# A helical minibinder against SACE_0254

The starting design is a 94-residue minibinder that lays two helices against helical stretches of its target, the nucleoid-associated protein SACE_0254 from Actinomycetes. All structures and binding effects here are computed, not measured in a laboratory.

Target sequence: MQPGGQPNMQQIMEQAQKMQQQLMTAQQELAEAEVSGSAGGGLVTAVVSGSGELKSVAIDPKAVDPDDTDTLSDLVVAAVRDANRAAQELQQEKMGPVTGALGGGQGLGGLGLPGL

Starting design: SPSRRGEGLSAREEIRRYRREILDVVERLIAEVRAAVREIVREGDEGERRRLAREARAVLRMIEYILRLLSPFGHPDRVARLLGEVAEIRRMLD

Here is the predicted structure of the unmutated complex.
């Protein structure tokens, strides 16, 4: 019989531990993951982590014109923006299991008030 | 006129919505812990009260850890408020 007739503290702890583990796993996977974006048909490639941290930019020498640095700057911005779009999609993919475990199905419904 | 992307949530907005939903669950857990702590402080058996208080403190540390994991991902004012609620509940056990 559950003490107090209210939510069991042990059940609350189990929910919190599961959430913590899943959040840590998702965060580690995002931090370790790399995604890329490109612009100019591959003249500039940017790599970001799954959390959106810029890791590198690769510039094909063909993209470098000392008399037209504005075009190169635009290509770098576009490549980074494309990489960040890919990172946001990865974040959504990784957070899906966390929200599923918390809520069930597509949202948070399964984690409502379990144990009540 | 509408576009496929213009009428839906952007990926950034979807991620922010997911994080808000996680914080909603954490807030409900905090409310459940508060209710349980109110019962703990009314427990007449001192040994049982101390045991239950140790369990409650462990849960509160776990919730605090979860809130700090969420802090870089948005909603800093809400996270700060919820950490304040955790601290309030912890003081009920003092």
């Amino acid at each position: 019989m559950q003490p107090g007739g209210q939510p069991n503290m042990q059940q609350i702890m189990e929910q919190a531990q599961k959430m913590q583990q899943q959040l840590m796993t998702a965060q580690q996977e995002l931090a370790e993951a790399e995604v890329s974006g490109s612009a100019g048909g591959g003249l500039v490639t940017a790599v970001v982590s799954g959390s959106g941290e810029l890791k590198s930019v690769a510039i094909d020498p063909k993209a470098v014109d000392p008399d037209d640095t504005d075009t190169l700057s635009d290509l770098v911005v576009a490549a980074v923006r494309d990489a960040n779009r890919a990172a946001q999609e990865l974040q959504q993919e990784k957070m899906g299991p966390v929200t599923g475990a918390l809520g069930g199905g597509q949202g948070l419904g399964g984690l409502g008030l379990p144990g009540l | 006129s509408p576009s496929r992307r213009g009428e839906g949530l952007s990926a950034r907005e979807e991620i922010r919505r997911y994080r808000r939903e996680i914080l909603d669950v954490v807030e409900r857990l905090i409310a459940e812990v508060r209710a349980a702590v109110r019962e703990i402080v009314r427990e007449g058996d001192e040994g049982e009260r101390r045991r239950l208080a140790r369990e409650a403190r462990a849960v509160l540390r776990m919730i605090e850890y979860i809130l700090r994991l969420l802090s870089p991902f948005g909603h800093p004012d809400r996270v700060a408020r919820l950490l304040g609620e955790v601290a309030e509940i912890r003081r009920m056990l003092d």

Binder helix 1 runs from target Q88, Q91 and Q92, past V98, L102 and M19, to I12. Helix 2 follows the target from M9 to M24, and binder F73, in the next loop, meets target Q27.

Each step edits the parent sequence, meaning the best design so far, and is compared with it.

## Along both helices

Step 1. Is this binder improved by V33I with I40M?

Prediction: It appears not; little changes, and neither edit is kept. On helix 1, V33 rests against target I12, while I40 only grazes target M9. Both edits preserve hydrophobic character, but the variant cannot be placed reliably, so its contacts are unknown.

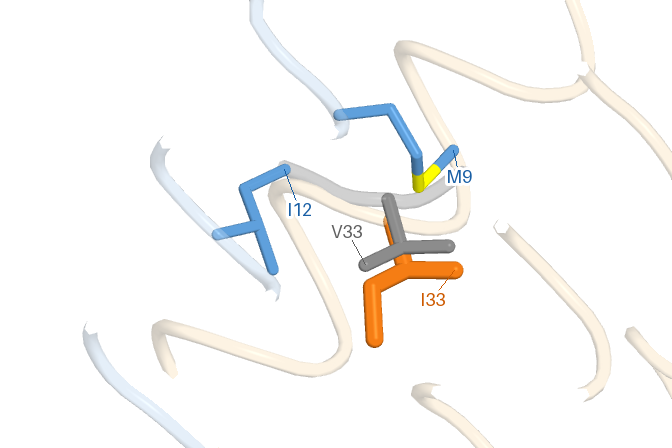
V33I beside target M9 and I12, with the old side chain gray, the new one orange and target residues blue. The close-ups each come from a single predicted structure, whose polar contacts are dashed; the description keeps to bonds found in a majority of the models.

Step 2. Where does the variant with E32Y and F73Y stand relative to the parent sequence?

Prediction: Behind it, so both edits are dropped. E32 on helix 1 brushes target P7, I12 and L113, and binder F73 meets target Q27. One edit trades a charge for a ring and the other adds a hydroxyl. With the new pose uncertain, neither can be singled out.

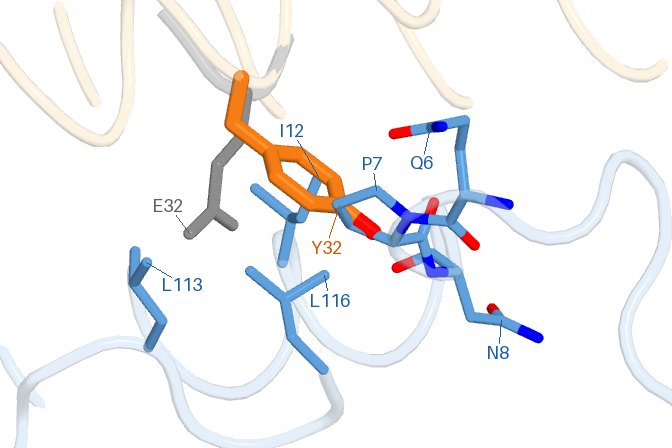
E32Y near target P7, I12 and L113, with the variant laid onto the parent's pose.

Step 3. Should R12Q go into affinity maturation?

Prediction: Optional; binding seems unaffected, and R12 stays. This helix 1 arginine hardly reaches target Q88, whereas the shorter, neutral glutamine settles against it. A closer contact does not always bring a predicted gain.

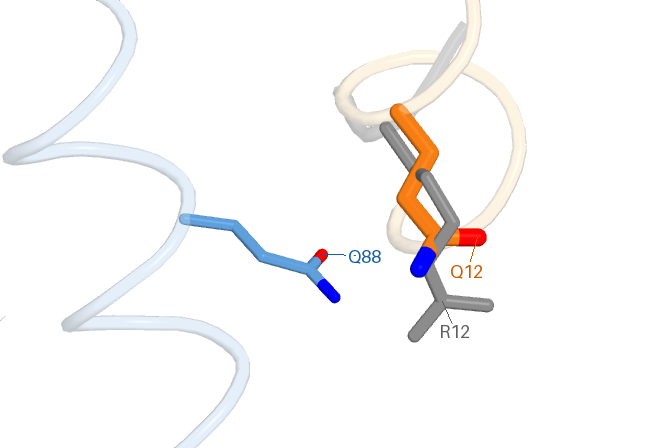
R12Q next to target Q88.

Step 4. Briefly, what does L70M do to binding?

Prediction: No clear effect, so L70 stays. Both side chains reach from helix 2 to target L23, and elsewhere binder Y18 picks up target M95. Either hydrophobic residue seems an adequate partner for the target leucine.

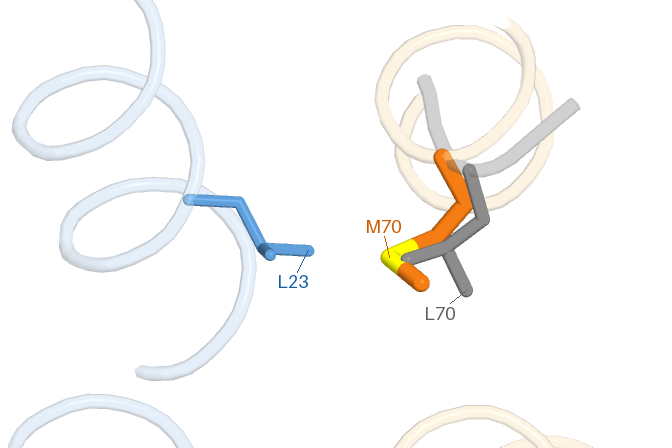
L70M beside target L23.

Step 5. Would V25E with L29T make a stronger or a weaker candidate?

Prediction: Weaker, it seems, and the pair is left out. On helix 1, V25 lies against target L102 and L108, while L29 skims target I12 and Q15. The variant's placement is unresolved. Putting a charge among leucines is a plausible cost, though the smaller, more polar threonine may contribute.

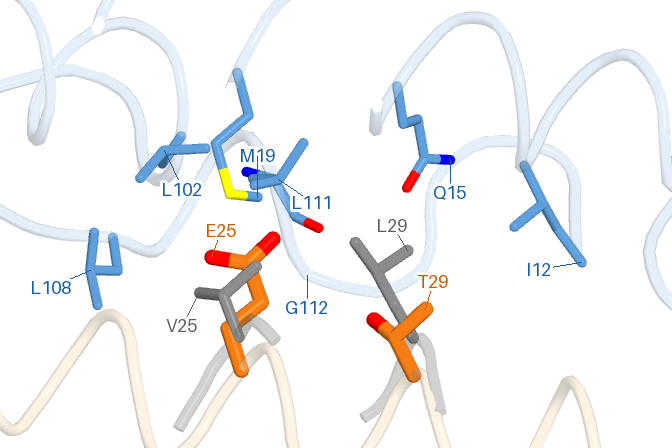
V25E and L29T overlaid on the parent's pose, near target I12, Q15, L102 and L108.

## Around target Q92 and M19

Step 6. Is this binder improved by I15V with Y18Q?

Prediction: It appears so, and both helix 1 edits enter the parent sequence. V15 keeps target Q91 and Q92 but gives up Q88. Q18 retains the tyrosine's contacts with target Q92 and T99, adds M95, and hydrogen-bonds to the Q92 backbone. Elsewhere, binder A11 gains target E89 and binder V25 gains target M19, while binder E14 loses its hydrogen bond to Q92. A flexible amide may suit this partly polar patch, although the credit belongs to the pair.

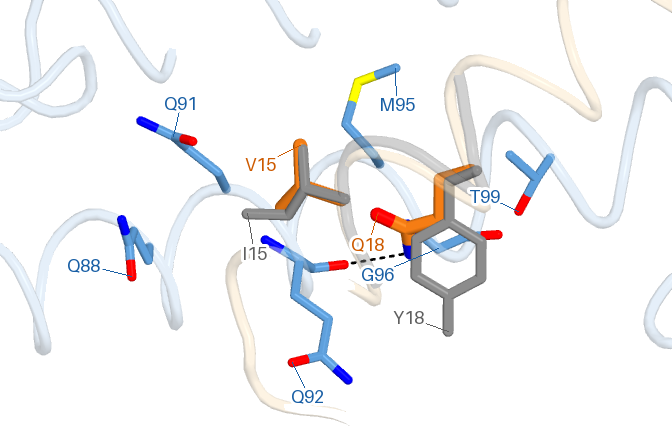
Y18Q and I15V among target Q88, Q91, Q92, M95 and T99.

Step 7. Where does I22Y stand against the parent sequence?

Prediction: Behind it, so I22 remains. This helix 1 isoleucine nestles against target V98, T99 and L102. Tyrosine keeps V98 but exchanges the others for M19 and L23. The binder shifts, and its A11, E14 and V15 lose target E89, Q92 and Q91, respectively. The ring probably needs more room than the site offers.

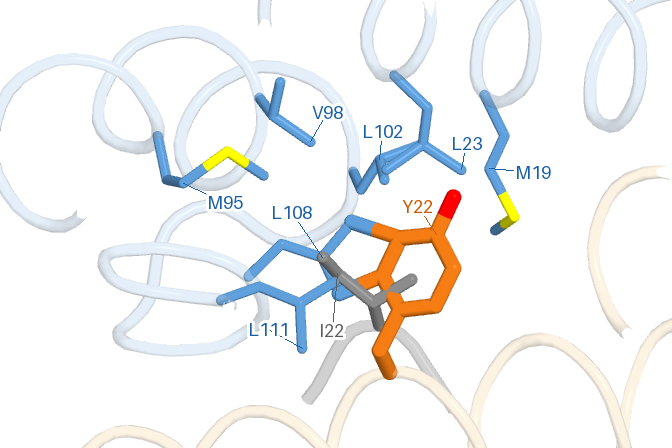
I22Y among target M19, L23, V98 and L102.

Step 8. Should V26F and F73S go into affinity maturation?

Prediction: No; together they seem to undermine binding. V26 on helix 1 contacts target M19, and the binder's loop residue F73 contacts target Q27. No dependable pose emerges, so crowding at position 26 and lost contact at 73 are only possibilities.

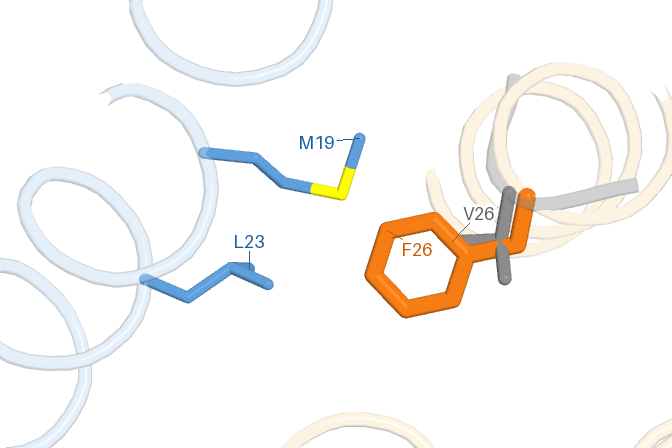
V26F near target M19 and L23, superimposed on the parent's pose.

Step 9. In brief, how do Q18F and L69R affect binding?

Prediction: They impair it and are discarded. Binder Q18 hydrogen-bonds to the target Q92 backbone, while the backbone of L69 on helix 2 bonds to target Q27. Phenylalanine's side chain cannot make the former bond, and arginine introduces a charge. Either could matter, but the new contacts are uncertain.

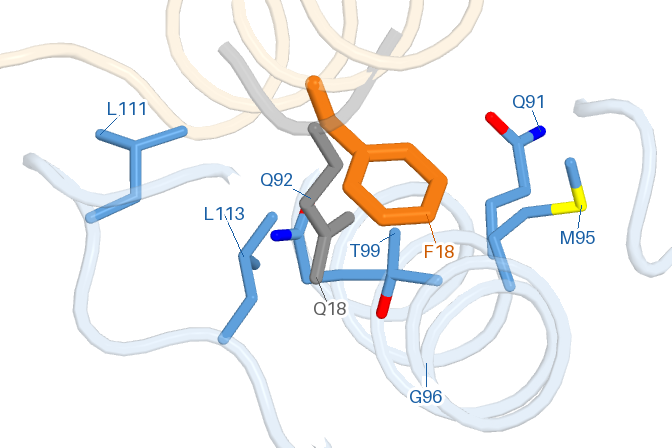
Q18F facing target Q92, M95 and T99.

Step 10. Would Q18Y with E32L be a stronger or a weaker candidate?

Prediction: Weaker, it seems; the parent sequence stands. On helix 1, Q18 meets target Q92, M95 and T99, and E32 leans on target I12. The variant has no trustworthy placement. Restoring tyrosine may forfeit glutamine's hydrogen bond, but that effect cannot be separated from E32L.

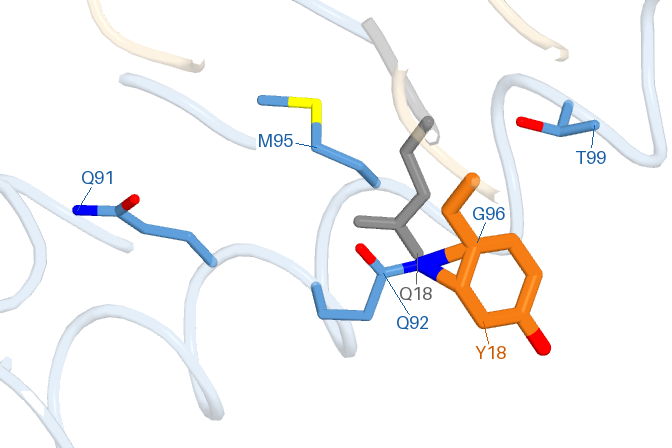
Q18Y facing target Q92, M95 and T99.

## The face around target A16 and the interface edges

Step 11. Is this binder improved by E32L with I66F?

Prediction: It appears not; binding worsens sharply, and neither edit is kept. Binder E32 touches target I12, while I66 on helix 2 fits against target M19, Q20 and L23. E32L also features in the milder setback of step 10, hinting that a ring fits poorly at 66, though no reliable structure confirms this.

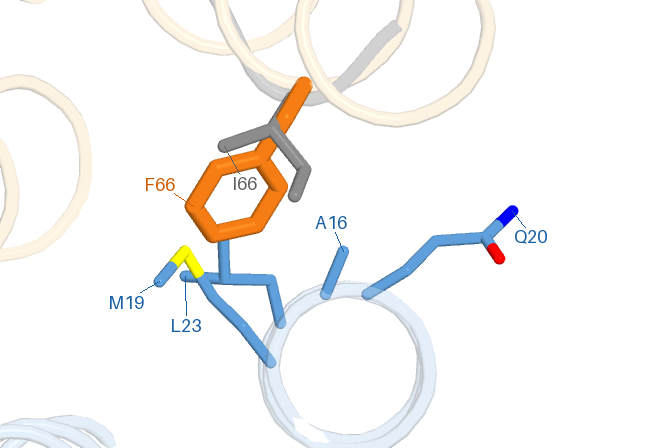
I66F laid onto the parent's pose, beside target A16, M19, Q20 and L23.

Step 12. Where does R28S with M62F stand relative to the parent sequence?

Prediction: Far behind, so both are dropped. R28 on helix 1 has no lasting target contact, whereas M62 on helix 2 sits among target M13, A16, Q17 and Q20. A rigid ring may not fit where methionine can bend. However, the pose is unsettled, and serine could also destabilize helix 1.

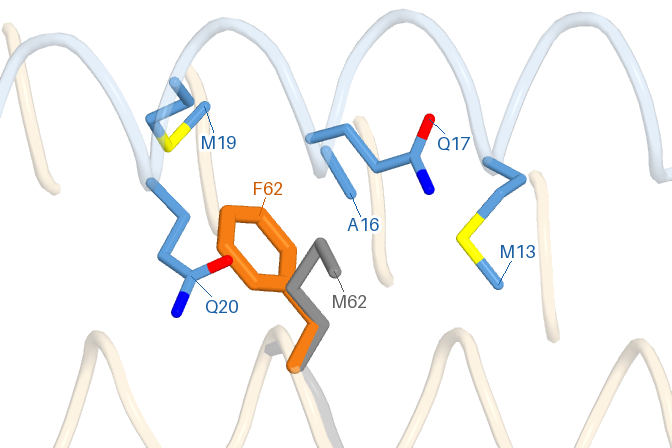
M62F overlaid on the parent's pose, among target M13, A16, Q17 and Q20.

Step 13. Should E32D and E39Y go into affinity maturation?

Prediction: Optional; binding seems unaffected, and the parent sequence is retained. On helix 1, D32 keeps target I12 and adds P7, while Y39 reaches target Q6 from a previously unengaged position. Binder R12, L29 and L69 also gain target Q88, A16 and L23, respectively. These added contacts do not explain the flat result.

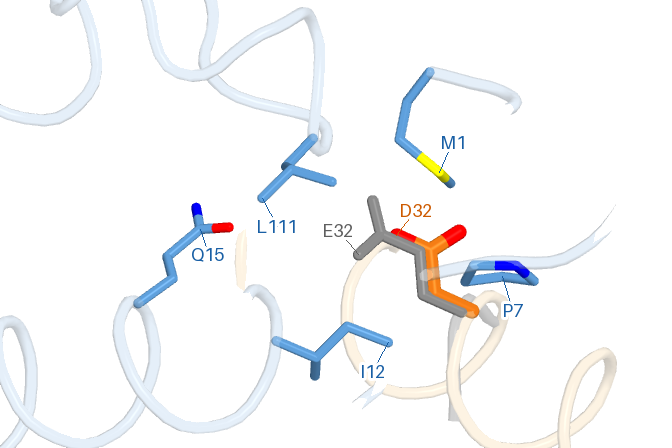
E32D near target P7, I12 and Q15.

Step 14. Briefly, what does A11Y do to binding?

Prediction: It impairs it severely, so A11 stays. This helix 1 alanine tucks against target Q88 and E89. The variant cannot be positioned with confidence, but tyrosine is probably too large for a space occupied by a methyl group.

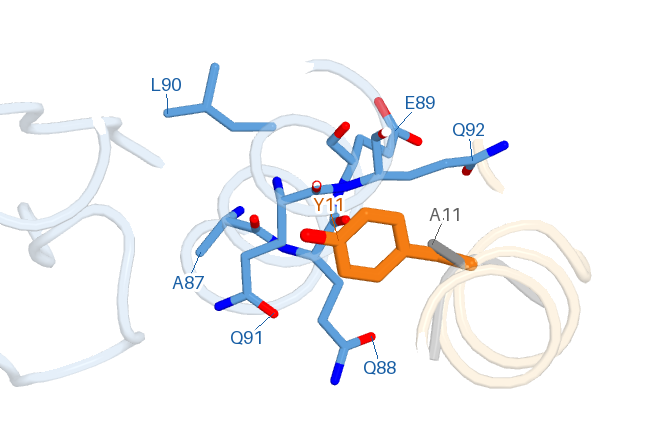
A11Y superimposed on the parent's pose, near target Q88, E89 and Q92.

## Around target M9 and M13

Step 15. Would E55Y make a stronger or a weaker candidate?

Prediction: Weaker, it seems, and E55 is retained. This helix 2 glutamate only skirts target M9 and M13, and the tyrosine variant's pose is uncertain. Such light contacts leave the loss unexplained.

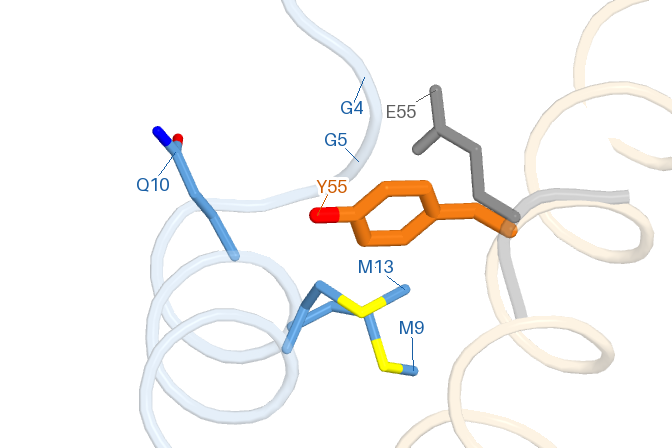
E55Y near target M9, Q10 and M13.

Step 16. Is this binder improved by M62V?

Prediction: It appears so, and V62 joins the parent sequence. Valine keeps methionine's partners, target M13, A16, Q17 and Q20, while binder L29 gains target A16. A compact side chain on helix 2 may let the helices seat more snugly against this small target alanine.

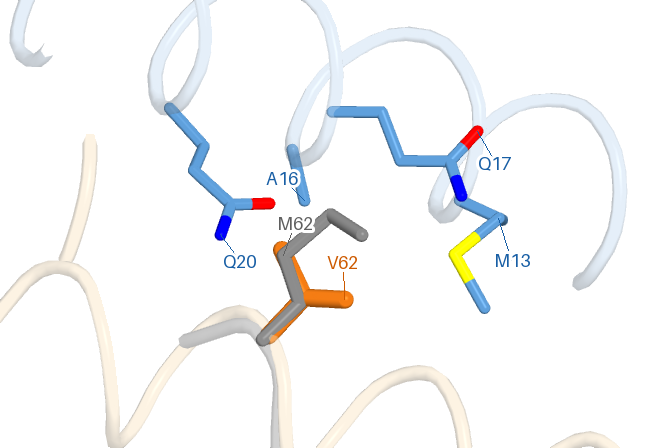
M62V among target M13, A16, Q17 and Q20.

Step 17. Where does E55W with V62L stand against the parent sequence?

Prediction: Far behind, and neither edit is carried forward. Binder E55 grazes target M9, and binder V62 fits among target M13, A16, Q17 and Q20. The variant's arrangement is unclear. Leucine may undo valine's close fit, but an aromatic at 55 also fares poorly alone in step 15, so both edits are suspect.

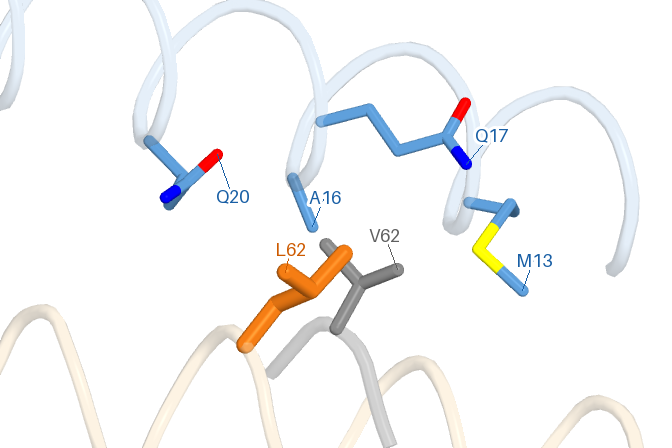
V62L among target M13, A16, Q17 and Q20.

Step 18. Should R19A and A36L go into affinity maturation?

Prediction: Yes; they seem to boost binding greatly, and both helix 1 edits are kept. R19 only brushes target M95, and alanine there makes no persistent contact. A36 scarcely reaches target P7 and M9, whereas leucine lies against N8 and M9. Binder V33 also gains target M9, and binder I22 and L69 gain target L23. Leucine plausibly fills spare room beside the methionine, but removing the arginine may help too.

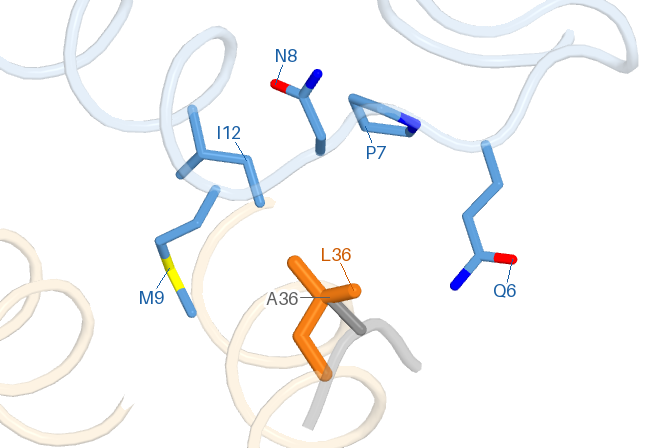
A36L beside target P7, N8, M9 and I12.

## The assembled interface

The best design overall carries I15V, Y18Q, R19A, A36L and M62V. It is predicted to bind far better than the start, and its interface is modelled with confidence.

Final design: SPSRRGEGLSAREEVRRQAREILDVVERLIAEVRALVREIVREGDEGERRRLAREARAVLRVIEYILRLLSPFGHPDRVARLLGEVAEIRRMLD

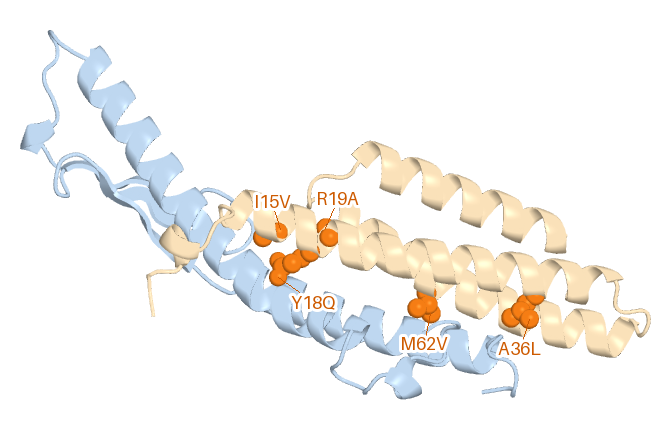
The final complex, with the target pale blue, the binder pale orange and side chains that differ from the start as orange spheres.

## What this target wants from a binder

The predictions favor an aliphatic middle, with binder I22, V25, V26, I66, L69 and L70 covering target M19, L23, V98 and L102. Methionine serves about equally well at 70. At 62, facing target A16, they favor compact valine, the only gain traced to a single edit.

Near target Q88 to T99, they favor a small residue at binder position 11, and valine at 15 together with a hydrogen-bonding glutamine at 18. At the other end, binder V33, L36, A56 and V59 give target M9 hydrophobic company, with leucine at 36 favored alongside alanine at 19.

They argue against tyrosine at 11, 22 and 55. Less certainly, because the evidence comes from paired edits, they disfavor aromatic rings at 18, 26, 62 and 66 and charges at 25 and 69. Overall, they favor modest side chains where the helices already meet closely, and extra contacts alone do not guarantee better predicted binding.